Mutating a minibinder against phenylpyruvate tautomerase PptA

The target was phenylpyruvate tautomerase PptA from Spirochaetales.

Target sequence: MPLVKISVRDSWTSERIKELNKVVHEGLVSALKIEDRDFFHRVYKFSKEDFVFPDFKSENFMIIELHLFPGRTDEQKEAVYREICQNVGKLGVAPADIFIQIIEQPDINWGIGGKARK

Starting binder sequence: SEEEEERHKAAVRGAYERASKSAPPEERPILRRIFELYMAGRLAEARRVLEANRGKLDYGSVDFAQSLL

Co-folded model of the target and the binder:
């Protein structure tokens, strides 16, 4: 159950975003062994003025924030980076343009249906 | 597939060109060597060049090289 946020430039078409969501999710399934239905994505499209990055990044630059339950190992996290990078790379995105951040929160910080996760 | 591999190579070349243009001029030969080794499939040699030069490279140069290795 990763909660996924993807930040891209507004030049990404709806069709490209659909493919991006698919290949990112496939990387998470492979790396974390989550169920295919554990698919909670939001994509944020930014104008040029609202998405600033160094000149050594391209217009394909993206930030992928992964909010995870605690307890994933370093090896699992490294696999997440590798699998997502490989999958997104198949879309013609350079490795240097794929910036992934993992954010872990203790169980008490996850609320669904009015109840905390234990 | 051959198409996916060609897209990857084109993307890496673009990243190299951007990194080289952004880098201090003295770092450009190091970036070129790493890029050439990577494109030739000589990953261990590319990694050794990066590690031998890491302390001399600007953040953007390390960012590019590390993204490949």
């Amino acid at each position: 159950m990763p909660l996924v946020k993807i930040s891209v430039r507004d030049s990404w078409t709806s069709e490209r975003i659909k493919e991006l969501n698919k290949v990112v999710h496939e990387g998470l399934v492979s790396a974390l062994k989550i169920e295919d239905r554990d698919f909670f994505h939001r994509v944020y499209k930014f104008s040029k003025e609202d998405f600033v990055f160094p000149d050594f990044k391209s217009e394909n630059f993206m930030i992928i924030e992964l909010h995870l339950f605690p307890g994933r190992t370093d090896e699992q996290k490294e696999a997440v980076y590798r699998e997502i990078c490989q999958n997104v790379g198949k879309l013609g995105v350079a490795p240097a343009d794929i910036f992934i951040q993992i954010i872990e929160q203790p169980d008490i910080n996850w609320g669904i249906g009015g109840k905390a996760r234990k | 597939s051959e198409e996916e591999e060609e897209r990857h190579k084109a993307a890496v070349r673009g990243a190299y060109e951007r990194a080289s243009k952004s880098a201090p001029p003295e770092e450009r030969p190091i970036l070129r060597r790493i890029f050439e080794l990577y494109m030739a499939g000589r990953l261990a040699e590319a990694r050794r060049v990066l590690e031998a030069n890491r302390g001399k490279l600007d953040y953007g140069s390390v960012d590019f090289a590390q993204s490949l290795l």

All structures and binding outcomes described here were computed, and none was measured.

The first variant carried A11V, which weakened predicted binding relative to the starting design. Ala11, in the binder's first helix, had rested against target Ala94. Valine kept that contact and reached target Gly92, but binder Glu4 lost target Lys90, and binder Arg7 lost both its hydrogen bond to the Lys90 backbone and its contact with Gly92. The extra bulk may have nudged this end of the helix away. The starting design remained the parent, the best design so far and the basis for the next variant.

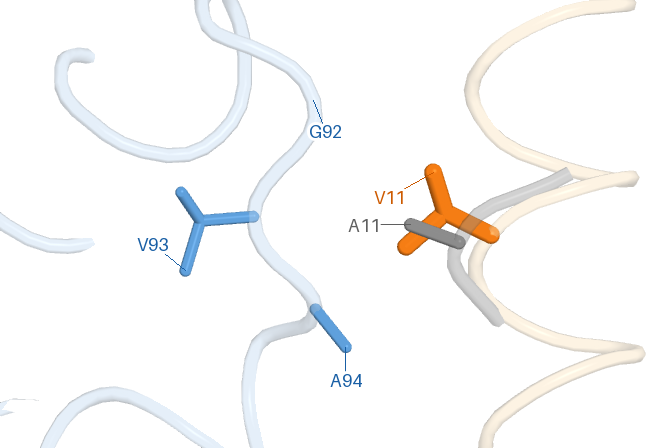
A11V beside target Gly92, Val93 and Ala94, with the old side chain in gray, the new one in orange and target residues in blue. The close-ups each come from a single predicted structure, whose polar contacts are dashed; the text counts only contacts that most of the models share.

For R18Y, the predicted binding outlook was negative. Arg18, farther along the binder's first helix, had lain against target Phe56 and Ser58 and formed a salt bridge with Asp97. Tyrosine could not be placed reliably, so its contacts were unknown, but it lacked the positive charge needed for that bridge. The parent kept Arg18.

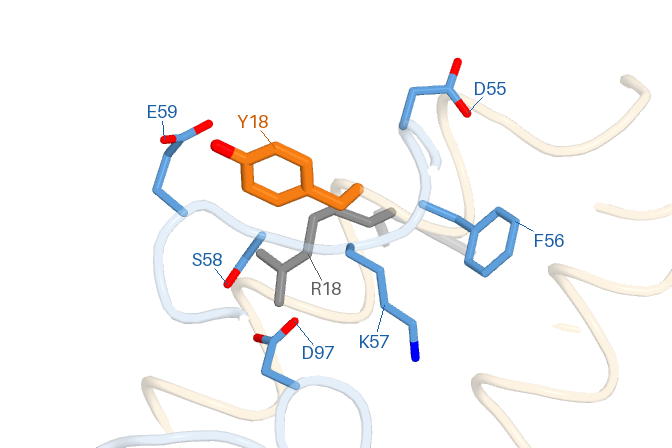
R18Y with target Asp55 through Glu59 and Asp97.

S22H amounted to a predicted improvement. Ser22, also in the binder's first helix, had hydrogen-bonded to target Asp55 and touched Phe56, and histidine did the same. Its ring may have fitted this loop more closely while still offering a polar atom to the aspartate, though the unchanged contacts did not explain the gain. S22H was carried forward in the new parent.

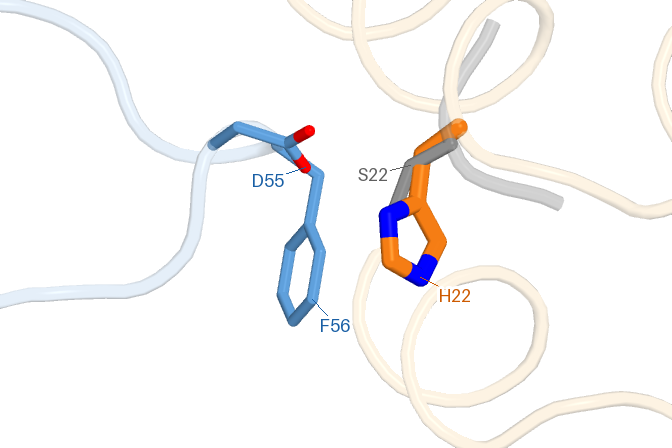
S22H beside target Asp55 and Phe56.

Due to A15L, the modelled interaction was severely undermined. Ala15, in the binder's first helix, had only grazed target Ala94 and Ala96, and the leucine had no dependable placement. Such light contact could suggest room to grow, but the gap was probably too narrow for leucine. The mutation was dropped.

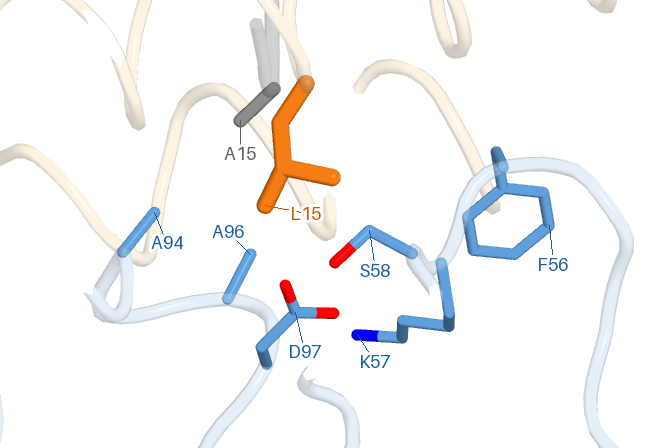
A15L among target Phe56, Lys57, Ser58, Ala94, Ala96 and Asp97.

The computed outlook for R18P was strongly negative. Proline kept the arginine's contacts with target Phe56 and Ser58 and added Lys57, but lost the salt bridge to Asp97. Elsewhere, binder Ala11 gained target Gly92 and Val93, and binder His22 pressed against target Asp55, while binder His8 lost target Pro95. The added contacts were probably outweighed by the missing charge and by proline's tendency to distort a helix, since it has no backbone amide hydrogen to donate. Arg18 stayed.

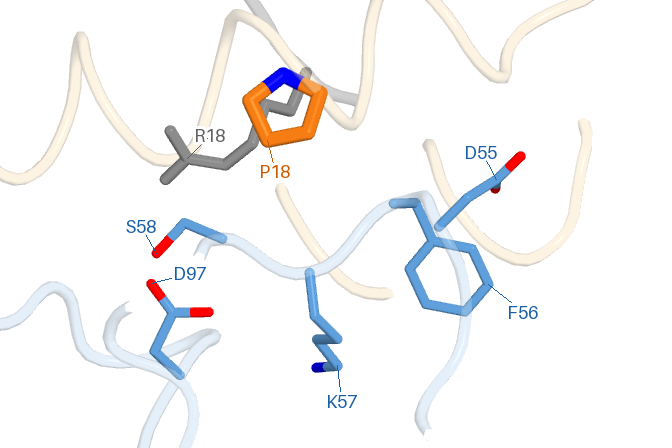
R18P with target Asp55 through Ser58 and Asp97.

L68I came out as a roughly neutral change in the prediction. Leu68, in the binder's fourth helix, had just brushed target Pro95, and isoleucine made no consistent contact with the target. That marginal contact apparently contributed little. With no clear gain, the parent retained leucine.

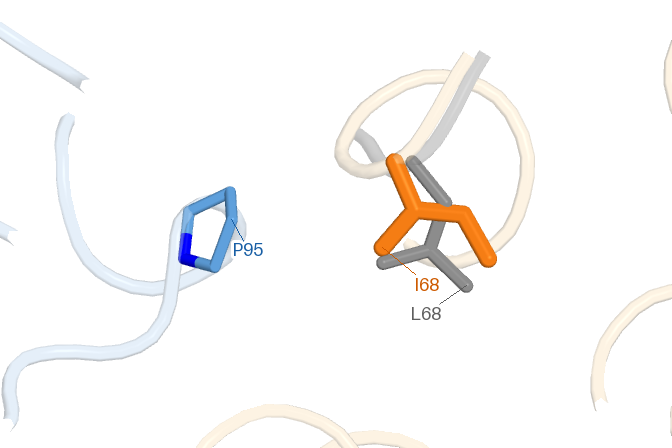
L68I near target Pro95.

With A15G, the predicted interaction was weakened. Removing the methyl group of binder Ala15 ended its faint contact with target Ala94 and Ala96. Glycine also makes a backbone more flexible, so the cost may have come from a less stable helix as well as poorer packing. Alanine was kept, having now outperformed both a larger and a smaller residue.

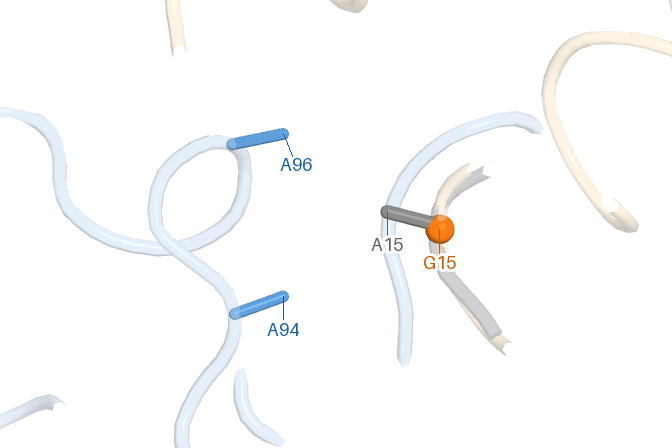
A15G opposite target Ala94 and Ala96.

The binding outlook for R7Y was computed to be unfavorable. Arg7, early in the binder's first helix, had hydrogen-bonded to the backbone of target Lys90 and leaned on Gly92. Tyrosine lay against target Leu91 and Gly92 but did not make the hydrogen bond. A long, flexible, positively charged side chain may have suited the exposed carbonyl groups at the end of this target helix better than a rigid ring did. The parent was unchanged.

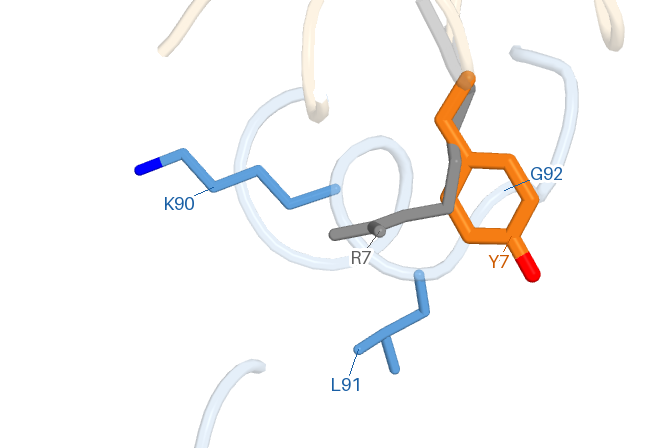
R7Y beside target Lys90, Leu91 and Gly92.

E4D was, in sum, predicted to be about neutral. Glu4, near the start of the binder's first helix, had touched target Lys90, and aspartate preserved that contact. Shortening the side chain by one carbon while keeping its negative charge seemed to matter little. The mutation was not carried forward.

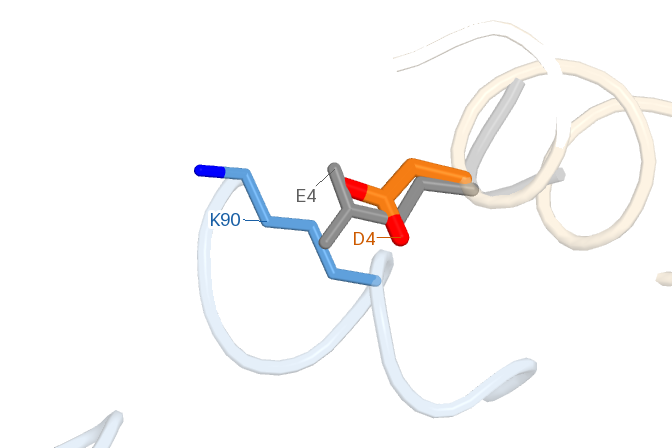
E4D next to target Lys90.

Owing to A15I, predicted binding fell sharply. Where binder Ala15 had lightly met target Ala94 and Ala96, isoleucine could not be positioned with any certainty. Its branch near the backbone is somewhat awkward in a helix, but leucine, which suits helices well, had also fared very badly. Size was therefore the likelier shared problem, and Ala15 remained.

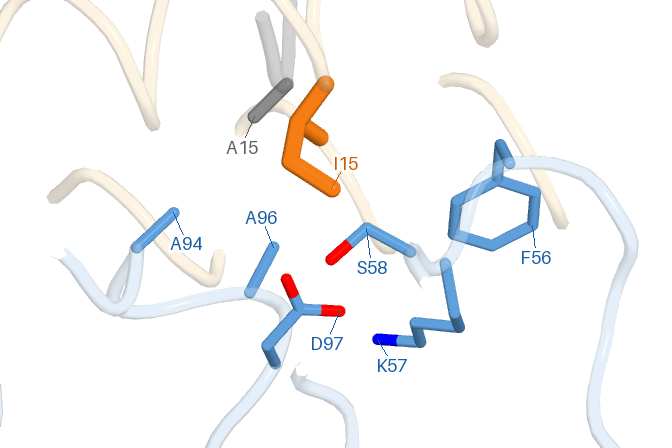
A15I among target Phe56, Lys57, Ser58, Ala94, Ala96 and Asp97.

For H8Y, the predicted binding outlook was positive. His8, in the binder's first helix, had sat against target Pro95, and tyrosine kept that contact while extending to Gly89. Binder Ala11 also gained target Val93, although binder Arg7 lost its contact with target Gly92. Aromatic rings often fit well against proline and the exposed backbone of glycine, so the longer side chain plausibly covered this surface better. H8Y joined S22H in the new parent.

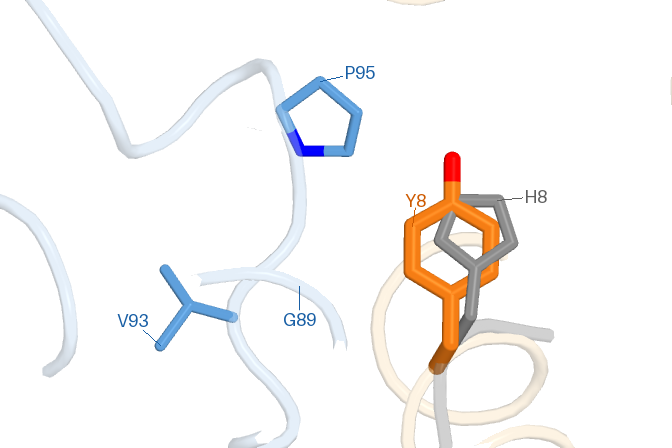
H8Y with target Gly89, Val93 and Pro95.

L68W amounted to a large predicted setback. Binder Leu68 had only skimmed target Pro95, and no reliable arrangement emerged for tryptophan, so the contacts could not explain the loss. Since the similarly sized isoleucine had been tolerated, the bulky rings may have crowded either the target or the binder's own helices. Leu68 was retained.

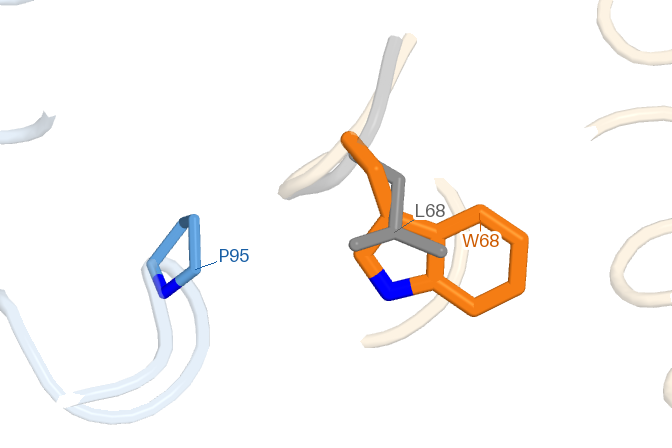
L68W near target Pro95.

Due to A11G, the modelled interaction was undermined. In this parent, binder Ala11 nestled against the target loop of Gly92, Val93 and Ala94, whereas glycine made only glancing contact with Gly92 and Ala94. The alanine methyl group probably filled a small space against the loop while helping to keep the helix stable. The variant was set aside.

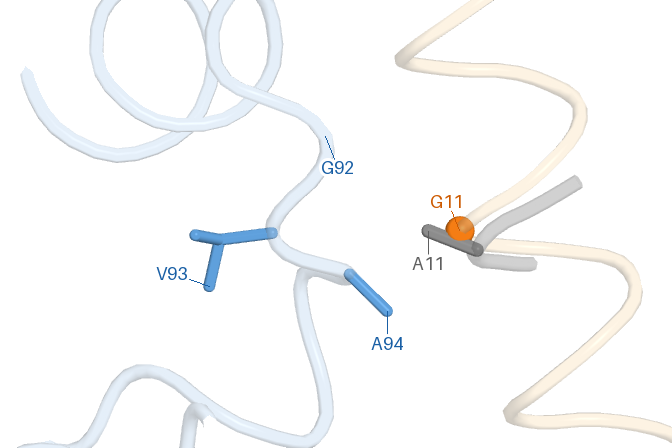
A11G facing target Gly92, Val93 and Ala94.

A11V, now made in the H8Y/S22H parent, had a strongly negative computed outlook. Valine touched target Gly92, Val93 and Ala94 just as alanine had, so the contacts alone gave no reason for the drop. Its poor showing in both parents suggested that a branched side chain was too bulky here, or less suited to the helix. Ala11 again stayed.

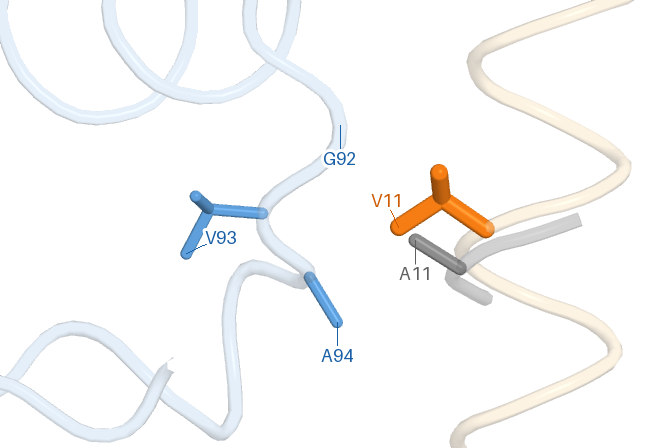
A11V facing target Gly92, Val93 and Ala94.

In the prediction, R18F was a major setback. Binder Arg18 had contacted target Phe56 and Ser58 and paired with Asp97, while the placement of phenylalanine remained uncertain. An aromatic ring might seem a natural partner for Phe56, but like tyrosine and proline it offered no charge to Asp97. That shared loss pointed to the salt bridge as important, and arginine was kept.

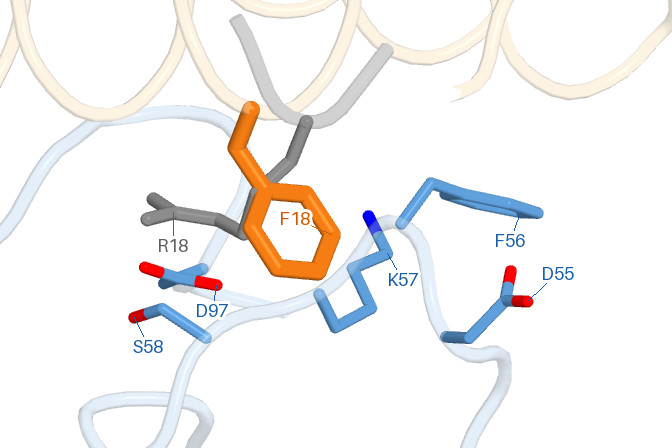
R18F with target Asp55 through Ser58 and Asp97.

With R7K, the predicted interaction was essentially undisturbed. Binder Arg7 had hydrogen-bonded to the backbone of target Lys90, whereas lysine only brushed Lys90, Leu91 and Gly92. The hydrogen bond thus seemed dispensable in this parent, and the earlier cost of tyrosine may have reflected its shape or lack of charge. The parent kept Arg7.

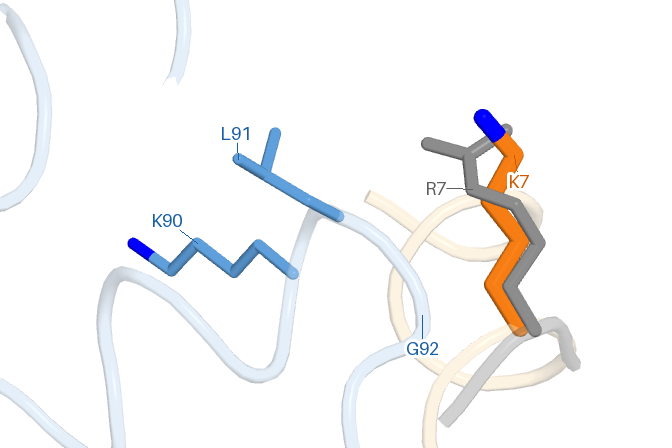
R7K beside target Lys90, Leu91 and Gly92.

The best design overall was H8Y/S22H. It was predicted to bind far better than the starting design, and its interface was modelled with confidence.

Final binder sequence: SEEEEERYKAAVRGAYERASKHAPPEERPILRRIFELYMAGRLAEARRVLEANRGKLDYGSVDFAQSLL

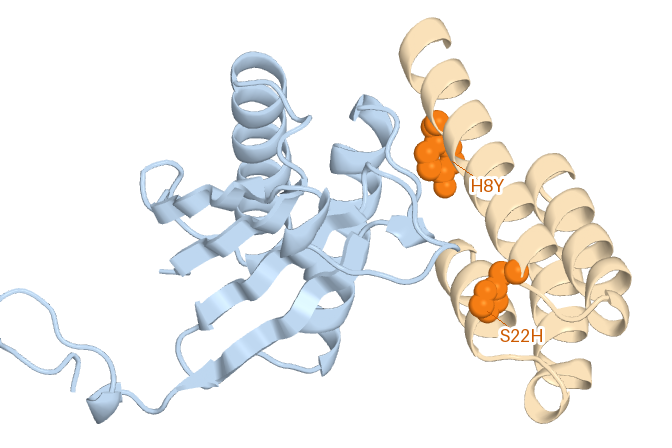
The final complex, with the target in pale blue, the binder in pale orange and the H8Y/S22H side chains as orange spheres.

The predictions favored a binder whose first helix spanned two target patches, Gly89 to Asp97 and the loop from Asp55 to Ser58. On the binder, they preferred tyrosine at position 8 to cover target Gly89 and Pro95, arginine at 18 to lie along target Phe56 and Ser58 and pair with Asp97, and histidine at 22 to meet target Asp55 and Phe56. At positions 11 and 15, alanine did better than either glycine or the larger branched residues tried.

The binder's fourth helix completed the modelled interface, with Tyr59 and Asp63 against target Phe56, Asp63 in a salt bridge with target Lys57, and Ser67 against target Pro95 and Ala96. These binder positions were never varied, so their preferences remained unknown. Conservative swaps were tolerated at the binder's acidic position 4, basic position 7 and aliphatic position 68. The changes to avoid, according to the predictions, were added bulk or glycine at 11 and 15, proline or an uncharged aromatic ring at 18, tyrosine at 7 and tryptophan at 68.